User: I'm studying a designed three-helix minibinder against a Fic family protein from Burkholderiaceae, and I'd like to learn what improves it. The target is: MFDPFGDYETRGYLRNVDGIKDSDEVKYIEHGFFESNLDAALTYLHAIRGSITYLHFLEVHRILFGEFYPWAGHDRHALGVGRLVGKGQRIQFECSELCQRAVEWGLSAGNNPKTMREKPGMVMGAFAWGHPFLDGNGRTMLLVHAELCHRAGFAIN
The starting binder is: MPNKLVLWVLYYLMDFISEAIAFLATTPEDDEEFEEVFEEFTGIIKDAFDEAKKLTDDPEEKELLKKLFKFLVEFLRSNAEEAKAFFKEYKKNR

Backbone model:
Amino acid sequence: MFDPFGDYETRGYLRNVDGIKDSDEVKYIEHGFFESNLDAALTYLHAIRGSITYLHFLEVHRILFGEFYPWAGHDRHALGVGRLVGKGQRIQFECSELCQRAVEWGLSAGNNPKTMREKPGMVMGAFAWGHPFLDGNGRTMLLVHAELCHRAGFAIN
Amino acid sequence: MPNKLVLWVLYYLMDFISEAIAFLATTPEDDEEFEEVFEEFTGIIKDAFDEAKKLTDDPEEKELLKKLFKFLVEFLRSNAEEAKAFFKEYKKNR
Repeated sequence: MFDPFGDYETRGYLRNVDGIKDSDEVKYIEHGFFESNLDAALTYLHAIRGSITYLHFLEVHRILFGEFYPWAGHDRHALGVGRLVGKGQRIQFECSELCQRAVEWGLSAGNNPKTMREKPGMVMGAFAWGHPFLDGNGRTMLLVHAELCHRAGFAIN
Repeated sequence: MPNKLVLWVLYYLMDFISEAIAFLATTPEDDEEFEEVFEEFTGIIKDAFDEAKKLTDDPEEKELLKKLFKFLVEFLRSNAEEAKAFFKEYKKNR
């Protein structure tokens, strides 16, 4: 069960600005914010001069979800919660103290256009394993990954 | 312009795809277990697309959903296999 702020008793929902507890309703609204902020996140990424950094990675999450989640843009380490996170008994991710290091490993490779063209799945795997946020990791990492692909001269779907 | 239904299915699955890549890259002990888990995750993706197909009668939308399903399955396998090689090196240097 994941309620890192202690405001809610129901399983599967996250603290949000409207205090919504029903997990299906939360996810519906969350996807609406993602859709409405997608263009702003992509514009932000395209405007970055030089290498994409971990702070940029965090900022994408804040742009996408900050209107709904007060914790958006902050990783598990900064929030002081979720040292070890998983999905059920099966899926594990990097510990919170090392999540930045894992994402930065992916960014170091992905900022090199040759590496990004040759091994885009390596970069994807590093982001996925790092899993720095309480939620929204996939949507954030896929946008950052898409910008790295664009810089390297190929499109993703 | 991207189709609304197709985009919403994609949005729904983006976090699942991330989690599936991490699991496939790090957890199966051998190729047989990898394939078993991959088929399980493919089934989850298929269920999401089967539900989306019920929301439309448009043959063009159904064809786009079919193409996206095939793409996501291939995307999952390709990225998980590449990430597996990365994790062998990452573990040595962690």
How does it sit?

Model: Mostly through helices 1 and 3. On helix 1, the binder's W8 lies on the target's H31, Y11 on F34 and E35, and M14 on F34, R139 and L142, while D15 forms a salt bridge with R139 and E19 another with K87. On helix 3, F75 meets M124 and L142, F86 meets W105, M122 and A126, and E82 hydrogen-bonds to the backbone of G121. Helix 2 adds E40, paired with R90. Both the structures and the binding effects discussed here come from computation, not from experiment.

User: Take A22Y + F87I. A22 is a small residue against the target's F93 and A128, and F87 rests on W129. What happens?

Model: The modelled interface deteriorates badly, so the start remains the best design so far. The model doesn't settle on a reliable pose, so new contacts can't be read. Tyrosine may be too bulky for alanine's place, but the pair doesn't show which swap is at fault.

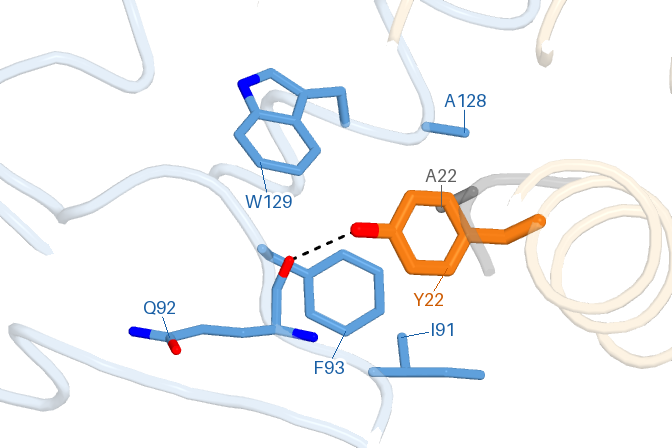
A22Y beside the target's F93, A128 and W129, with the old side chain gray, the new one orange and the target's residues blue. In every panel, a dashed line is a polar contact in that particular model; some don't hold up in repeat predictions, and the text doesn't count them.

User: What about S18E + F87H? S18 touches only the target's M141, and F87 still sits on W129.

Model: This variant is predicted to bind more tightly, and both swaps are carried forward. E18 now reaches A128, H131, N137, G138 and M141, with a hydrogen bond to H131. H87 stays on W129. The longer, acidic side chain at 18 probably helps by giving H131 a polar partner, though the swaps weren't separated.

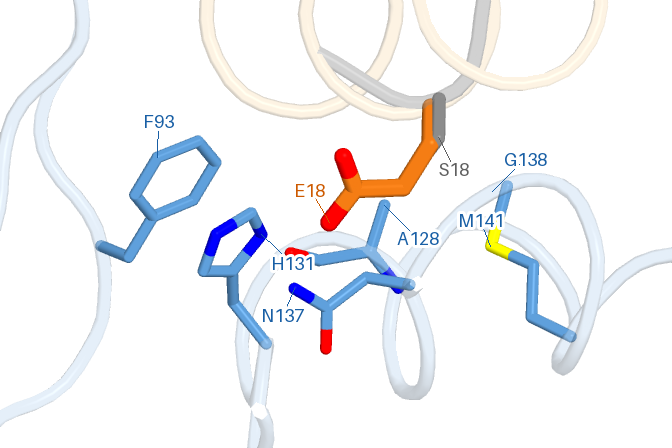
S18E among the target's A128, H131, N137, G138 and M141.

User: From there, E18F + F23E. E18 has the contacts you just described, and F23 lies against the target's R90 and I91.

Model: Predicted to be very harmful; the best design so far is unchanged. F18 turns to M124, G138 and L142 and gives up the hydrogen bond to H131. E23 keeps its neighbors and gains a salt bridge with R90, which evidently isn't enough to rescue the pair. Losing the polar contact at 18 is a likely cost, but not a proven one.

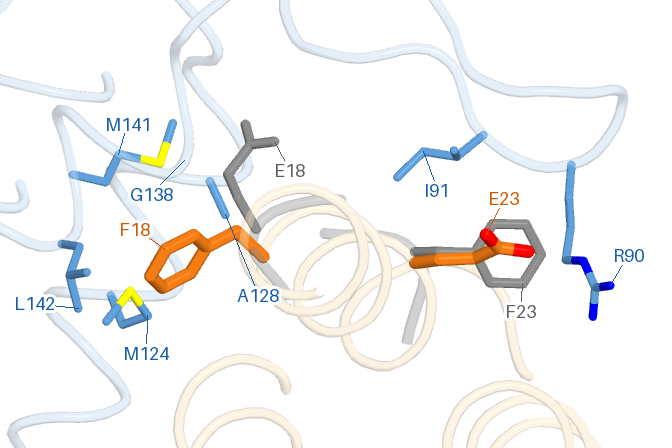
E18F and F23E, with the target's R90, I91, M124, G138 and L142.

User: Now helix 3: F75K + F86Y. F75 packs against the target's M124, L142 and I156, and F86 against W105, M122 and A126.

Model: The variant is predicted to bind more weakly, so neither swap is kept. K75 has no lasting contact with the target, whereas Y86 touches the same three residues as F86 did. A charged lysine probably suits the greasy surface near M124 poorly, though Y86 could also contribute to the loss.

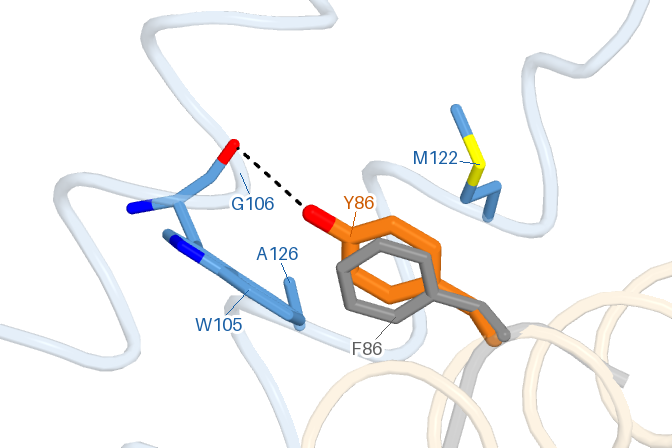
F86Y beside the target's W105, M122 and A126.

User: And E82D + F86L? E82 touches the target's K119 and G121 and hydrogen-bonds to G121's backbone; F86 is as before.

Model: The modelled interface deteriorates sharply, and the best design so far stands. D82 touches G121 and M122 but loses the backbone hydrogen bond and K119. L86 keeps all of F86's neighbors. Aspartate's shorter side chain may explain the lost bond; how much L86 adds is unknown.

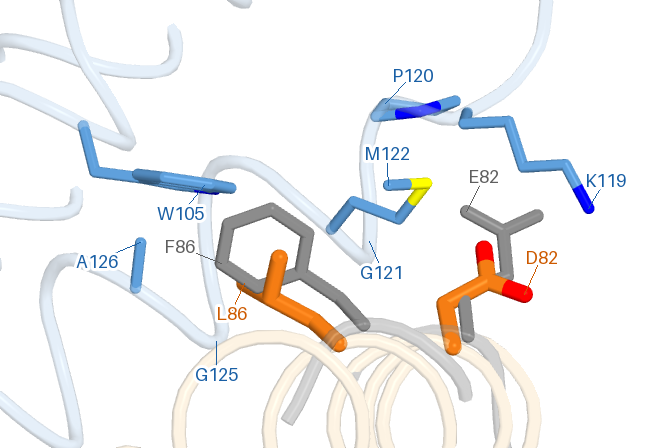
E82D and F86L near the target's W105, K119, G121, M122 and A126.

User: Next is E18N + N79W. E18 holds its hydrogen bond to the target's H131, and N79 touches G121 and M124.

Model: Much weaker binding is predicted, and both swaps are dropped. N18 keeps the bond to H131 but no longer touches N137 or G138. W79 adds H145 and I156 to its old neighbors, so more contact doesn't mean a better prediction here. Asparagine's shorter, uncharged side chain may serve H131 less well, but the contacts leave much unexplained.

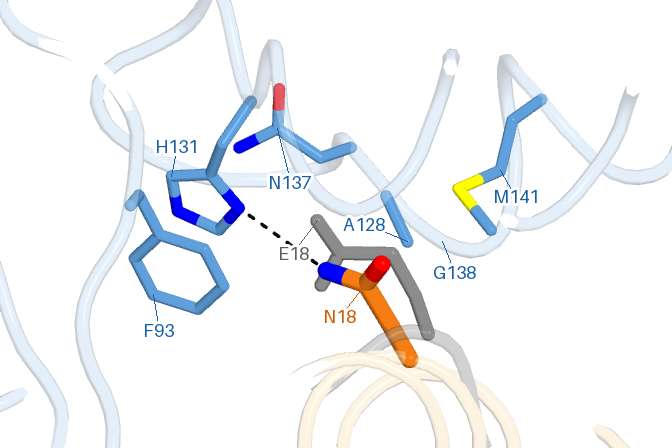
E18N with the target's A128, H131, N137, G138 and M141.

User: Would keeping the charge help? L7Y + E18D, where L7 only grazes the target's E35 and E18 is unchanged.

Model: It isn't enough: this variant too is predicted to be far worse, and the best design so far keeps L7 and E18. D18 still hydrogen-bonds to H131 and touches G138 and M141, but loses A128 and N137. Y7 now packs on E35. Aspartate's shorter reach is a plausible cost, with L7Y's share unknown.

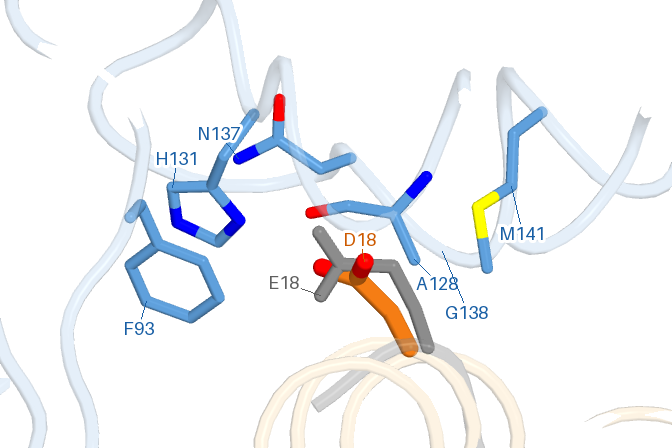
E18D with the target's A128, H131, N137, G138 and M141.

User: Y11Q + D15S, then. Y11 covers the target's H31, F34 and E35. D15 has a salt bridge with R139 and hydrogen bonds to the backbone of G138 and R139, despite the nearby acids E30 and D135.

Model: Predicted to be very harmful, so Y11 and D15 stay. Q11 keeps H31 and F34 but loses E35, while S15 only brushes D135. Serine has no charge to pair with R139, which is probably part of the damage.

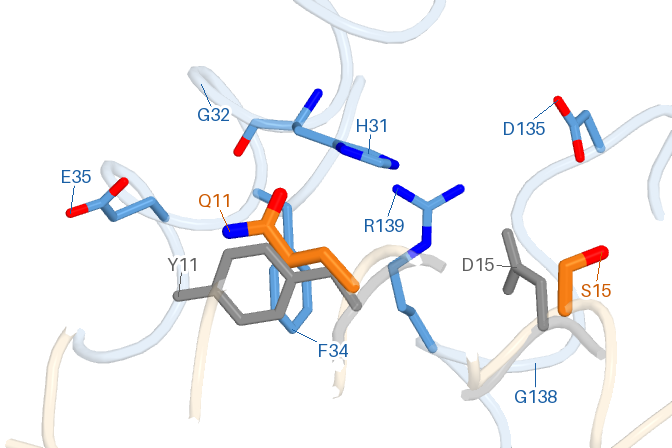
Y11Q and D15S near the target's H31, F34, E35, D135, G138 and R139.

User: What about residues off the interface? T27I + I44E: neither T27 nor I44 has a lasting contact with the target.

Model: The modelled interface improves, and both swaps join the best design so far. I27 just grazes R90, and E44 remains clear of the target. Elsewhere, the binder's F86 gains W129 and A85 gains M122, while T26 loses W129. These contacts don't explain the gain.

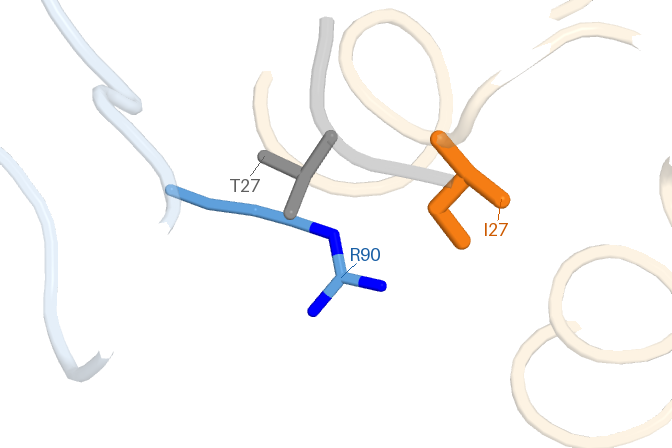
T27I near the target's R90.

User: On that design, E33P + E82D. E33 has a salt bridge with the target's R90, and E82 hydrogen-bonds to the backbone of G121 and M122.

Model: Weaker binding is predicted, and neither is adopted. P33 has no steady target contact, and D82 still touches G121 but without its hydrogen bonds. Proline can't replace glutamate's charge opposite R90, so both positions lose polar contacts, and either could be responsible.

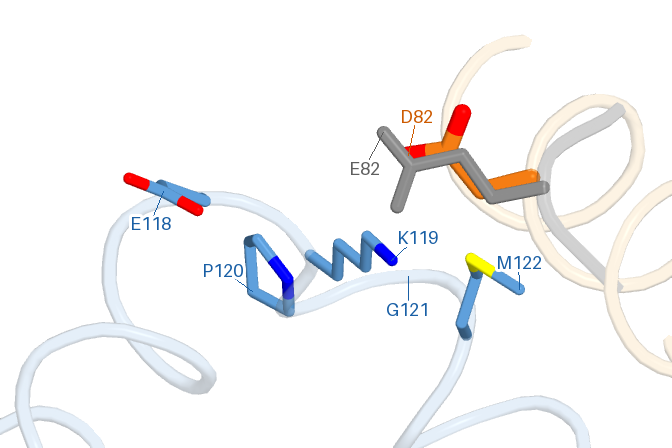
E82D beside the target's K119, G121 and M122.

User: Y11I + N79L? Y11 still lies on the target's H31, F34 and E35, and N79 on M124.

Model: The modelled interface deteriorates greatly; the best design so far is unchanged. I11 makes no steady contact, and L79 barely reaches G121 and M124. Isoleucine lacks tyrosine's large aromatic ring, which may be why that patch is lost.

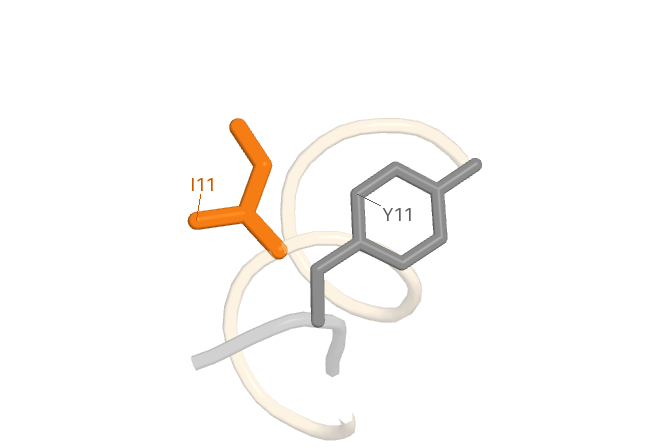
Y11I, with the old binder laid onto the new pose and no target residue close enough to draw.

User: And E33N + E82F, with E33 paired to the target's R90 and E82 bonded to the backbone of G121 and M122?

Model: Predicted to be very harmful, and not kept. No trustworthy pose emerges, so there are no new contacts to interpret. Both swaps remove a negative charge that had a polar role, which may matter, but the blame can't be divided.

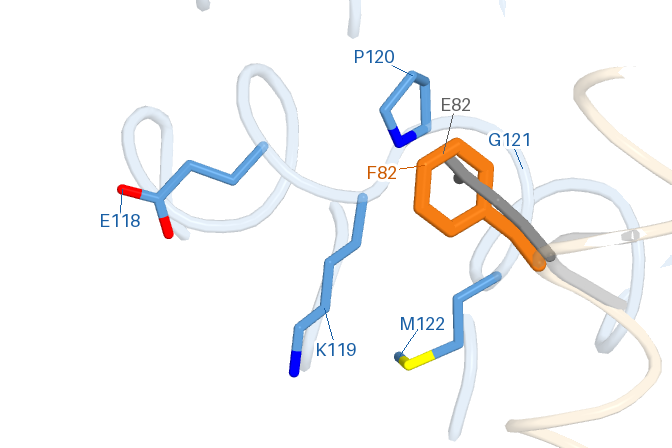
E82F in the region of the target's K119, G121 and M122.

User: Back to helix 1 with L10F + A25Q. Neither L10 nor A25 has a steady contact with the target.

Model: This variant is predicted to bind more tightly, and both swaps are carried forward. F10 packs on L142, and Q25 hydrogen-bonds to the backbone of G125. A larger greasy side chain near L142 and a polar one near exposed backbone both make sense, though their shares are unknown.

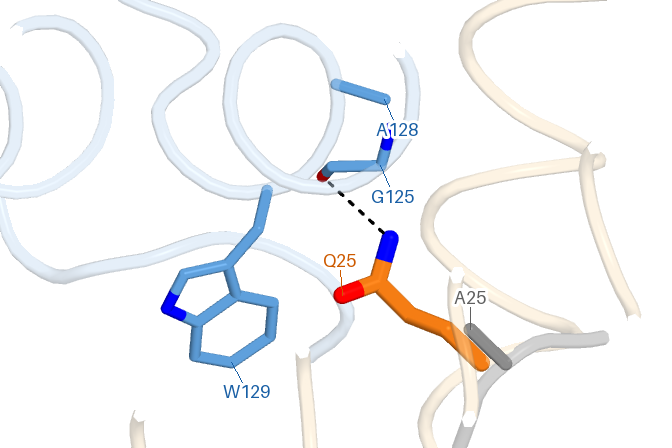
A25Q near the target's G125, A128 and W129.

User: F23Q + T26I next. F23 packs on the target's R90 and Q92, and T26 on W129.

Model: The prediction is worse, so F23 and T26 remain. Q23 touches R90 and I91 and hydrogen-bonds to R90's backbone; I26 stays on W129. Elsewhere, the binder's D15 loses a salt bridge with K27 while E19 gains one with K87. The contacts give no clear reason for the loss.

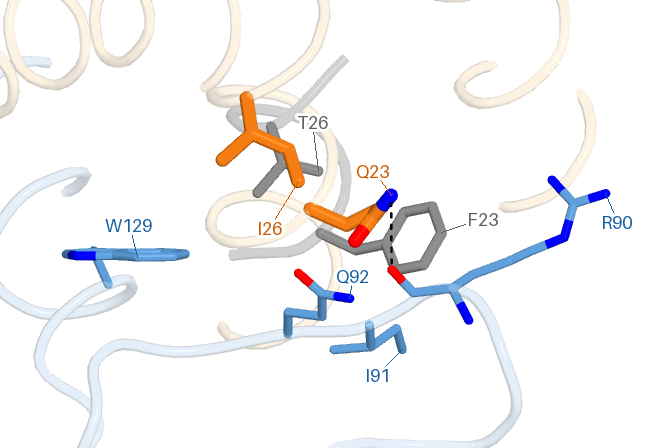
F23Q and T26I with the target's R90, I91, Q92 and W129.

User: And W8K + Y12Q? W8 lies on the target's Y28 and H31, with a backbone hydrogen bond to H31; Y12 touches K27 and H31.

Model: Predicted to be harmless, with essentially no change, so the best design so far keeps W8 and Y12. K8 barely meets E35, and Q12 keeps only H31. This edge may tolerate polar side chains, at least in this pairing.

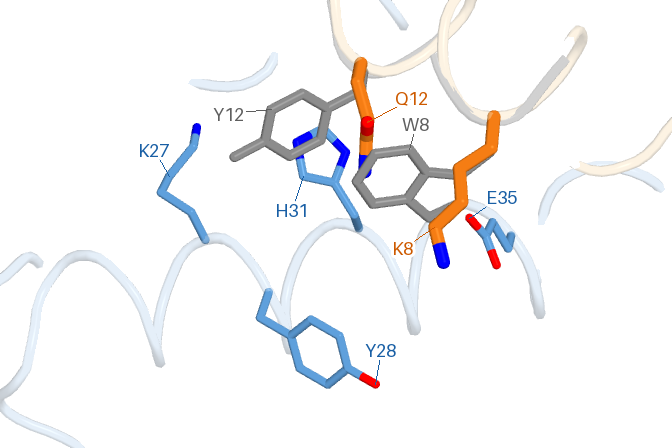
W8K and Y12Q near the target's K27, Y28, H31 and E35.

User: Where does that leave the design, and what does this target want from a binder?

Model: The overall best carries S18E, F87H, T27I, I44E, L10F and A25Q, and is predicted to bind far more tightly than the start. Its sequence is: MPNKLVLWVFYYLMDFIEEAIAFLQTIPEDDEEFEEVFEEFTGEIKDAFDEAKKLTDDPEEKELLKKLFKFLVEFLRSNAEEAKAFHKEYKKNR

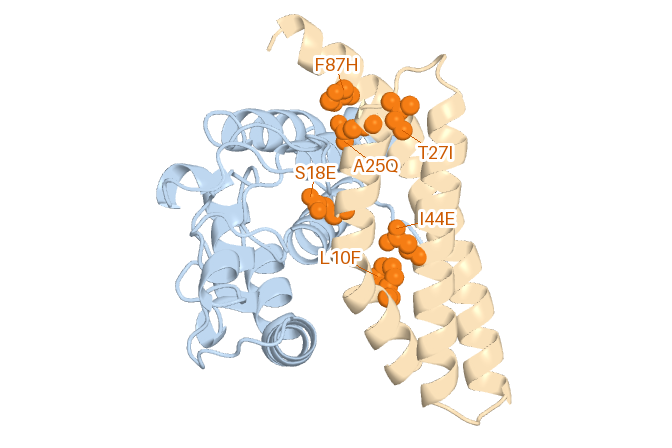
The whole final complex, target pale blue and binder pale orange, with the side chains that differ from the start as orange spheres.

The predictions favor a helix 1 with glutamate at 18 for the target's H131, an acid at 15 for R139, and tyrosine at 11 over H31, F34 and E35. Phenylalanine at 10 and glutamine at 25 came in together with a gain. On helix 3, they favor a greasy residue at 75 near M124, phenylalanine at 86 near W105 and M122, and glutamate at 82 for the backbone around G121. Glutamate at 33 is worth keeping opposite R90.

Be wary of shortening or neutralizing E18 or E82, of putting lysine at 75, and of crowding A22. Replacing F23 with a polar residue also accompanied losses, even when it gained a polar contact. Positions 8 and 12 look more forgiving. Since every variant joined two swaps, these are leanings for single positions, not isolated effects.